Designing a minibinder against CusF

The target is the copper binding protein CusF from Alphaproteobacteria.

Target sequence: MLRIATLLIFLATPLAAHEPGIGPNGGMRVDASPYRVELVPSGTVVNVYVTMDDESAVDTLTMTGTAILLIGGKPVRAPLAPTTPGVLSADTGVEIPADVKGAIQITGADGKTVQAKF

Starting binder: SEIAEDFLINMLVALLQVENFVEKNIKSEEKRRRLLRMFEEKMKEFERMHDEIEEELRRGEIDEREHRRKMEELIREFERFLEEFKPKLLRAAQ

Predicted complex (target, then binder):
């Protein structure tokens, strides 16, 4: 499973300090150091819950991002924007399967950018 | 199929990485646009190849073993392309 991530030449995929799995909000949670990110679809909206690696809170008001989700075998791209504390959300305009696969990119206040694959 | 779906996701991550790299590291807007266009055109080519392999499987023209072999070859071609593209990005960032 993690070996597929090593096919990405530009993505430095560190050995995870935390195993991917179901997060506290019921979605898939993965490492995107220095963050942990959890992808939670709800209708046409995907919510991305963001914490630091140590579970401390993240001020998502200063963050931006993009989600690209495979829906019906096609990539659907939508901007991620802050909605509630610790959450970035994107409205894709189409119903999102609960087991959706895809990727996100988020940029913090310091201008540093990370990617995650789900 | 799982391998084919993962390939598409990997291409999308690579696209996000290239977009971020050119925006942050390449001063010339003309070079940024040219490199993104080149990369995007290649991604469309890989997507067409992926779609054709998926269609062959759906139509029963190949079995699961041959499908896996073709997908593994496509992955290697994509990896080779990335290796060839990375120096172009680095040179443009100088």
């Amino acid at each position: 499973m993690l070996r597929i991530a090593t096919l990405l030449i530009f993505l430095a995929t560190p050995l995870a300090a935390h195993e991917p799995g179901i997060g506290p909000n019921g979605g898939m949670r993965v490492d995107a150091s220095p963050y942990r990110v959890e992808l939670v679809p709800s209708g046409t909206v995907v919510n991305v819950y963001v914490t630091m690696d140590d579970e401390s809170a993240v001020d998502t008001l200063t963050m931006t991002g993009t989600a690209i989700l495979l829906i019906g075998g096609k990539p659907v791209r939508a901007p991620l924007a802050p909605t509630t504390p610790g959450v970035l959300s994107a409205d894709t305009g189409v119903e999102i399967p609960a087991d959706v696969k895809g990727a996100i990119q988020i940029t913090g206040a310091d201008g540093k950018t990370v990617q995650a694959k789900f | 199929s799982e391998i084919a779906e993962d390939f598409l996701i990997n291409m999308l991550v690579a696209l996000l990485q290239v977009e971020n790299f050119v925006e942050k590291n390449i001063k010339s807007e003309e070079k940024r646009r040219r490199l993104l266009r080149m990369f995007e055109e290649k991604m469309k080519e890989f997507e067409r190849m992926h779609d054709e392999i998926e269609e062959e499987l759906r139509r029963g023209e190949i079995d699961e073993r041959e499908h896996r072999r073709k997908m593994e070859e496509l992955i290697r071609e994509f990896e080779r392309f990335l290796e060839e593209f990375k120096p172009k990005l680095l040179r443009a960032a100088q």

Every structure and every change in binding described here is a computed prediction, and none has been measured.

1. With the starting binder as the reference, what does L16V in helix 1 do? Result: predicted affinity falls. Binder L16 rests against target T66, I68 and Q105. The shorter valine keeps T66 and meets R77 but loses the others, and the binder shifts. Leucine's reach probably suits this patch of the target's strands.

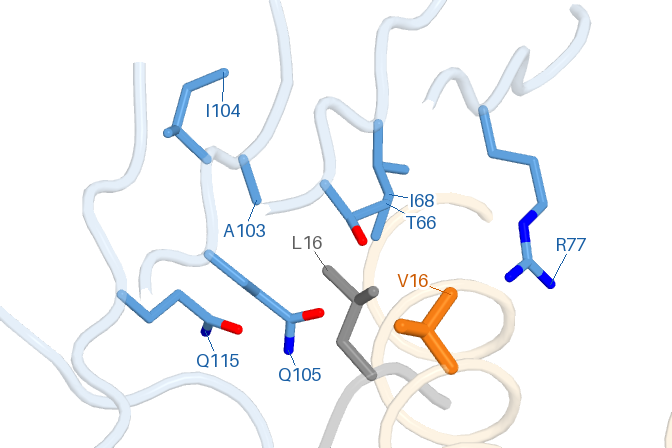
L16V near target T66, I68, R77 and Q105, with the old side chain gray, the new one orange and target residues blue. Only one of the repeated predictions is pictured each time, with dashes for its possible hydrogen bonds; the description keeps to bonds found in a majority of the models.

2. What about F21M, further along helix 1? Result: predicted binding is about the same. Neither the aromatic ring nor the flexible methionine makes a lasting target contact, and the reference stays.

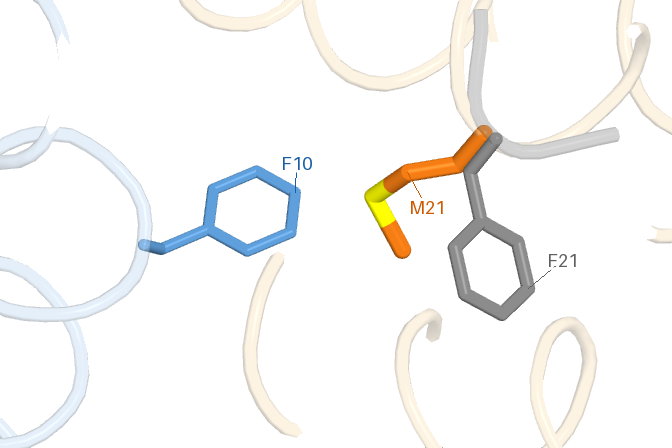
F21M beside target F10.

3. How does L16V fare alongside Q17T and, in helix 3, K86A? Result: a predicted loss. Binder V16 gives up target Q105, which now hydrogen bonds to binder T17, while position 17 leaves target F10. Binder position 86 only grazes the target either way. Since L16V loses alone, it may account for this outcome too.

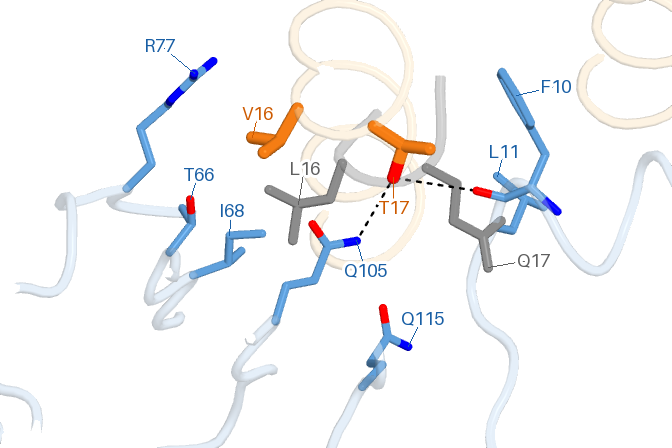
L16V and Q17T with target F10, T66, I68 and Q105.

4. Does removing a charge from helix 3 with E79Q matter? Result: predicted affinity holds steady. Neither side chain engages the target consistently, and the swap is not kept.

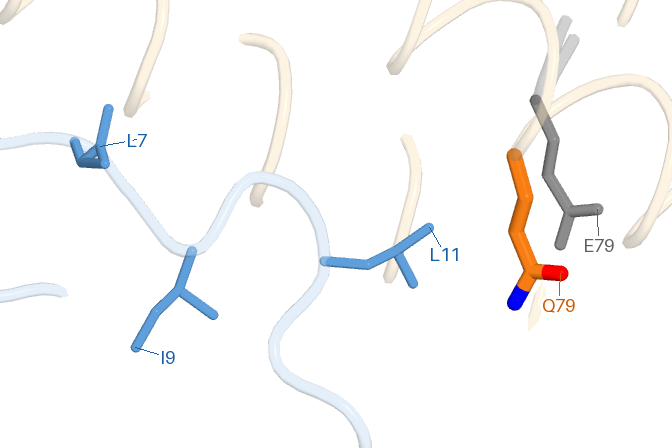
E79Q with target L7, I9 and L11.

5. What happens with the aromatic swaps D6W, N20Y and E79F? Result: a large predicted loss. Binder W6 forfeits the aspartate's salt bridge to target K117. Binder Y20 stays against target T113 and hydrogen bonds to the G111 backbone, while binder K24 loses its bond to T113. Binder F79 reaches target L11. The new contacts apparently cannot replace the lost polar ones.

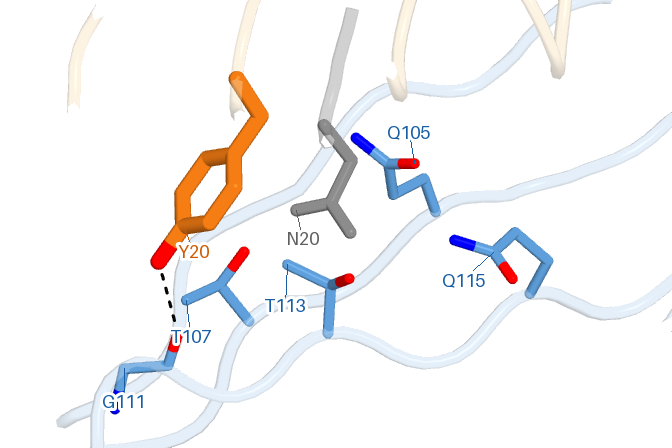
N20Y with target G111 and T113.

6. What does reversing a helix 1 charge with E19K do? Result: the mutant is predicted to bind more weakly. Binder E19 forms a salt bridge with target R77. Lysine puts a positive charge beside that arginine, probably turning attraction into repulsion.

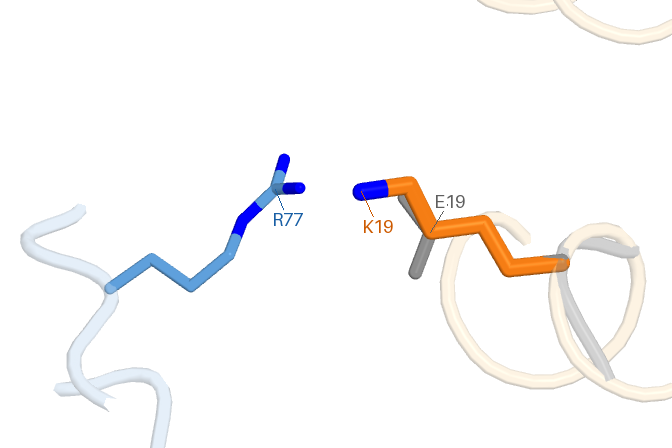
E19K beside target R77.

7. How does D6W do on its own? Result: predicted affinity falls. The salt bridge to target K117 disappears, and the tryptophan finds no stable partner. This loss is smaller than in mutant 5, suggesting that N20Y, E79F or both add to the cost there.

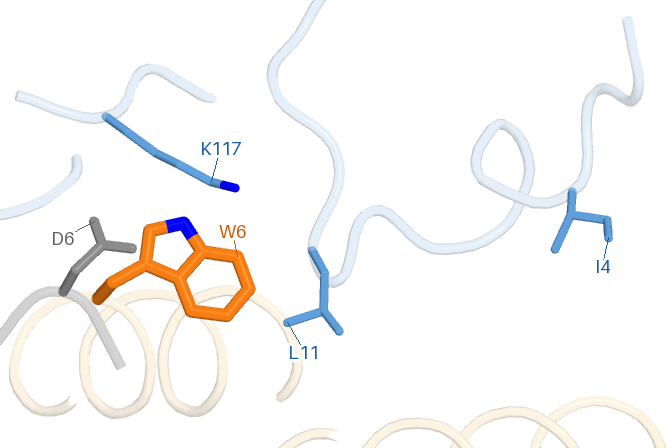
D6W with target I4, L11 and K117.

8. What follows from D6E, V13E and L16Y, all in helix 1? Result: this is expected to be a much weaker binder. Binder E6 only brushes target K117, whose salt bridge passes to binder E13, formerly a peripheral valine. Binder Y16 hydrogen bonds to target T107 but leaves I68. The binder moves, and its L8 loses target L70 while its I9 loses target K101 and G102. The larger side chains may displace the helix, though no swap is isolated.

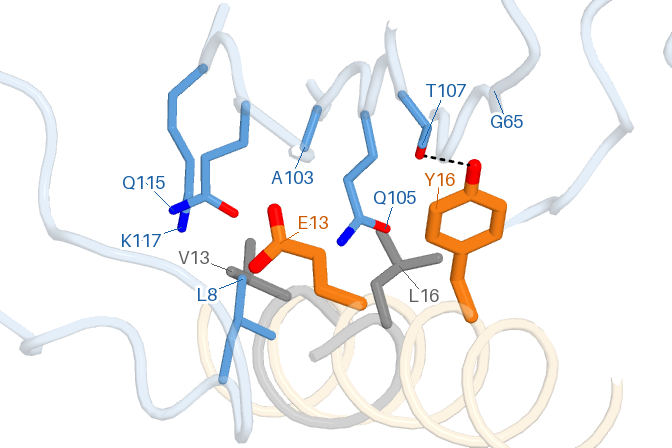
L16Y and V13E with target Q105, T107 and K117.

9. And A14Y, Q17M and E19Q, in the same helix? Result: a predicted loss. Binder Y14 gains only a glancing contact with target F10, and binder position 17 moves from target F10 to Q115. The binder's neutral Q19 cannot keep the salt bridge to target R77, a plausible cause given E19K.

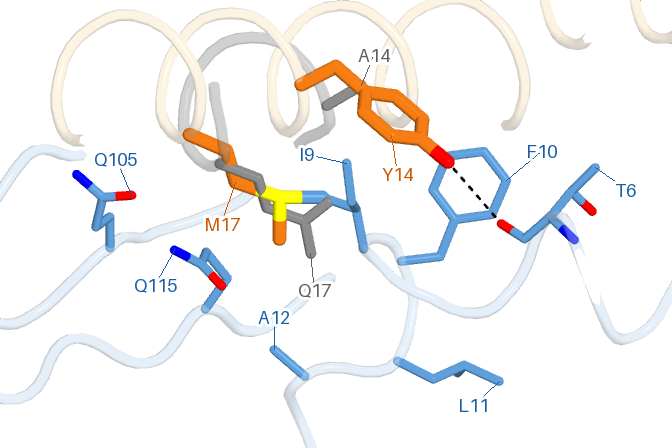
Q17M and A14Y with target F10 and Q115.

10. What about one swap per helix, K24M, E47I and I75H? Result: predicted binding is essentially unchanged. Binder M24 drops the lysine's hydrogen bonds to target G111 and T113, so these seem dispensable. Binder position 47 loses a faint contact with target P75, and binder position 75 stays out of the interface. The reference stands.

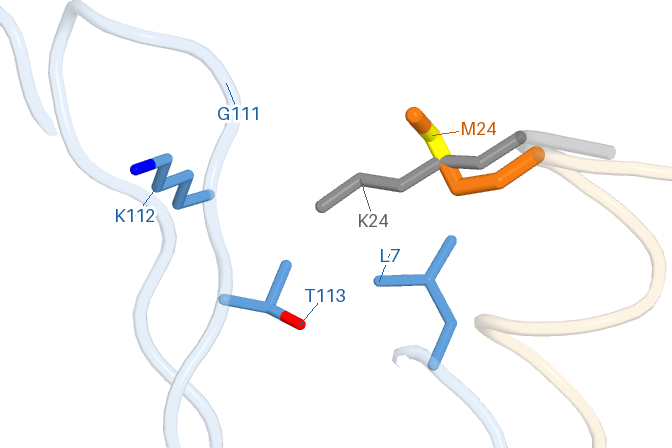
K24M with target G111, K112 and T113.

11. How do L16S, E19D and E83V fare together? Result: predicted affinity falls sharply. Binder S16 trades leucine's packing for a hydrogen bond to target Q105. Binder D19 still pairs with target R77, and position 83 in helix 3 has no regular partner. The binder shifts, breaking the bridge from its D6 to target K117. Lost hydrophobic packing at position 16 is the likeliest cause.

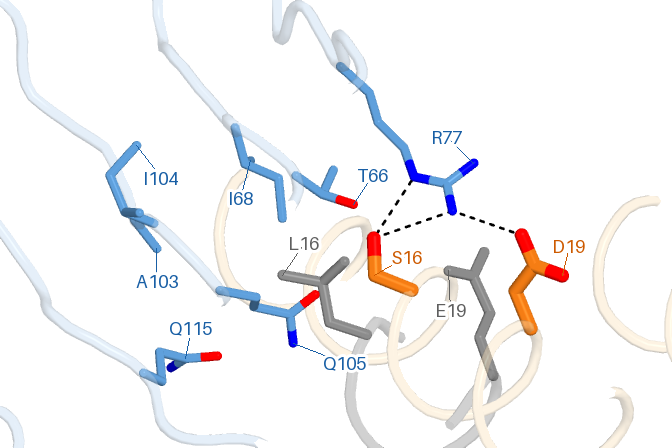
L16S and E19D with target T66, I68, R77 and Q105.

12. What if E19K comes with E5D and D51S? Result: the mutant is expected to be a weaker binder. Binder D5, in helix 1, turns marginal contacts into packing against target L70 and a salt bridge with K101. Binder S51, in helix 2, loses a light touch on target K74. Binder K19 again faces target R77, and that repulsion probably dominates.

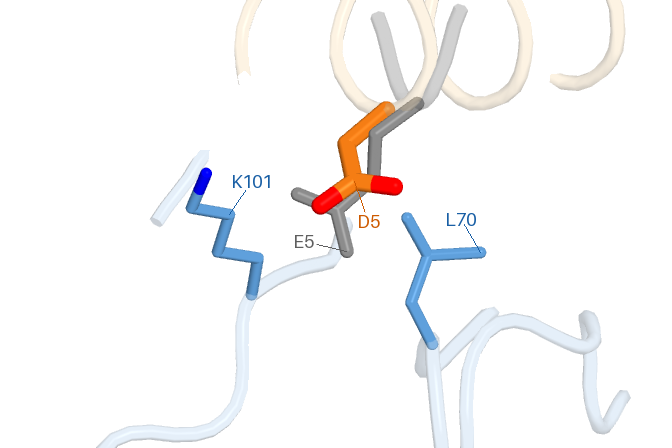
E5D with target L70 and K101.

13. What does trimming a helix 1 side chain with L12A do? Result: a predicted gain, and this mutant becomes the reference. Alanine touches target I68 and P75 just as leucine does, but the binder resettles. Its E5 now lies against target L70 and its L16 against target R77, although its I9 and K24 lose some contacts. A small side chain may let the helix sit more comfortably on the strands.

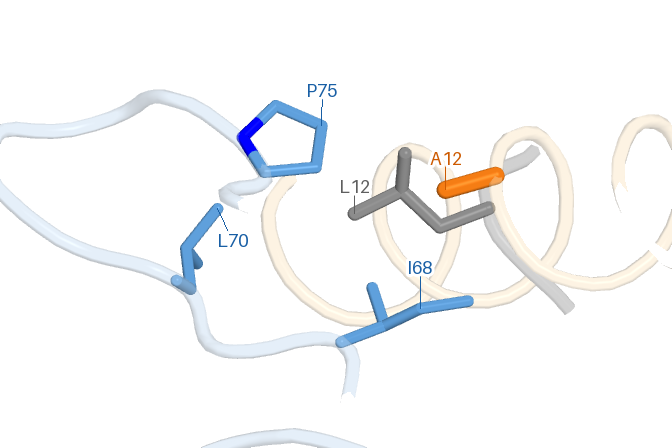
L12A with target I68, L70 and P75.

14. How does E5D alone compare with this reference? Result: no real change in predicted affinity. Binder D5 keeps target L70 and adds a salt bridge to K101. The contacts do not explain why this brings no benefit, and E5 stays.

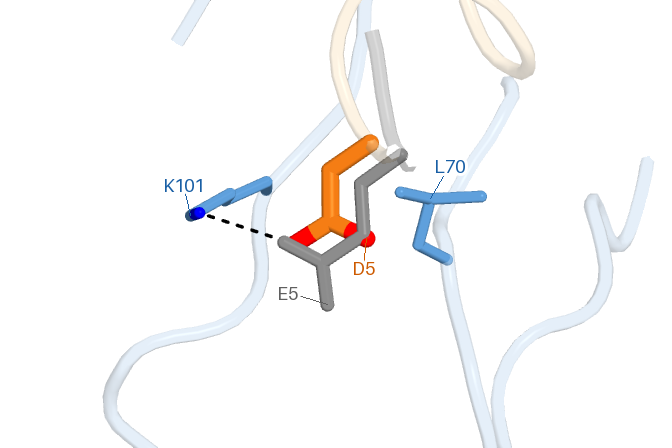
E5D beside target L70 and K101.

15. What comes of N10D, Q17T and E56A? Result: the mutant is predicted to bind more tightly, and all three swaps join L12A in the reference. Binder D10 turns a hydrogen bond with target K117 into a salt bridge. Binder T17 exchanges glutamine's contacts with target I9, F10 and Q115 for a hydrogen bond to Q105. Position 56, in helix 2, remains uninvolved. Charge pairing is an appealing explanation, but the credit cannot be assigned to one swap.

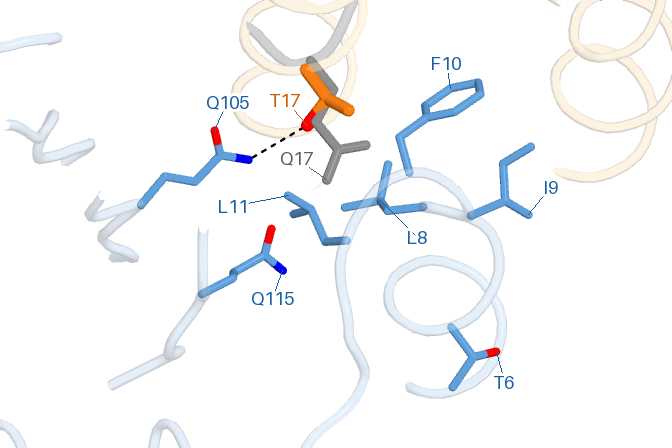
Q17T with target I9, F10, Q105 and Q115.

16. Do F21L, I75K and L89V make a difference? Result: predicted binding stays level, so none is kept. In helix 3, the shorter V89 loses leucine's contact with target F10, apparently at little cost. Binder positions 21 and 75 hold no lasting contact before or after.

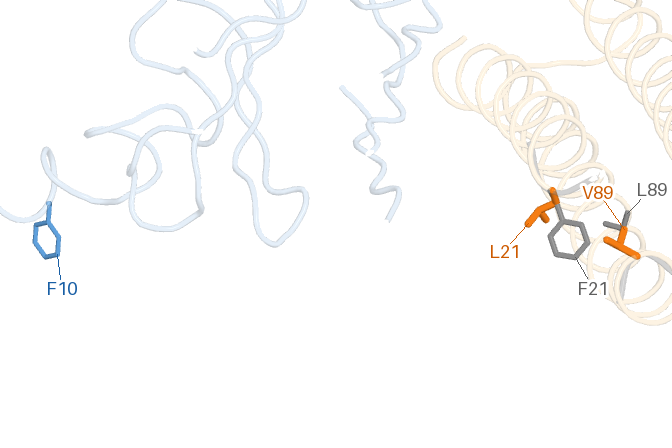
F21L and L89V with target F10.

17. What about A12F with I75F and F78M in helix 3? Result: a large predicted loss. Binder F12 still meets target I68 and P75, but binder L16 loses target R77. Neither helix 3 position engages the target. A bulky ring at 12 may prop the helix away, consistent with alanine outperforming leucine, though the other swaps could also disturb the binder's fold.

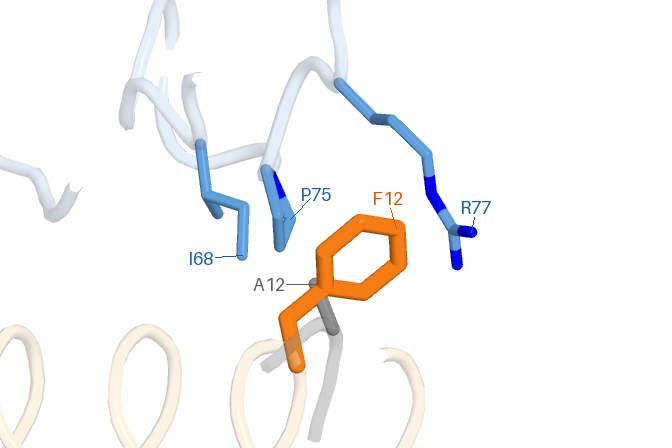
A12F with target I68, P75 and R77.

The best design is mutant 15, which carries N10D, L12A, Q17T and E56A. It is predicted to bind much more tightly than the starting binder, and its interface is modelled with confidence.

Final binder: SEIAEDFLIDMAVALLTVENFVEKNIKSEEKRRRLLRMFEEKMKEFERMHDEIEEALRRGEIDEREHRRKMEELIREFERFLEEFKPKLLRAAQ

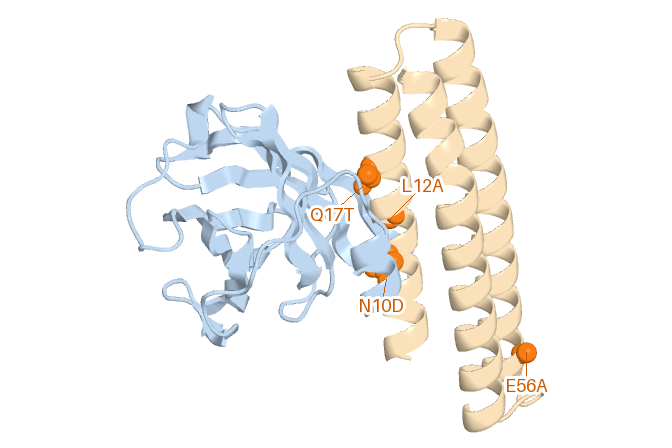
The final complex, with the target pale blue, the binder pale orange and the side chains changed from the start as orange spheres.

What does CusF want from a binder? The predictions favor a helix laid across the target's strands, with nonpolar side chains of the proper size. Binder L8 and I9 cover target L70, a small A12 sits against target I68 and P75, and binder L16 spans target T66, I68, R77 and Q105. Next to it, binder T17 offers a hydrogen bond to target Q105, though its own worth is untested.

Around that patch, the predictions favor acidic side chains facing the target's positive charges. Binder E19 pairs with target R77, and binder D10 with target K117. Binder D6, which starts out paired with K117, ends up joining binder E2 and E5 at target K101. The evidence from single swaps is clearest for D6 and E19, while the contacts of binder K24 and L89 appear to matter little.

The predictions argue against bulk at binder position 12, tryptophan at 6, and a positive or probably even neutral residue at 19. They also favor leaving L16 alone, since every mutant with valine, serine or tyrosine there is predicted to bind more weakly. An added contact is no guarantee of a predicted gain, especially when it comes at the expense of existing packing.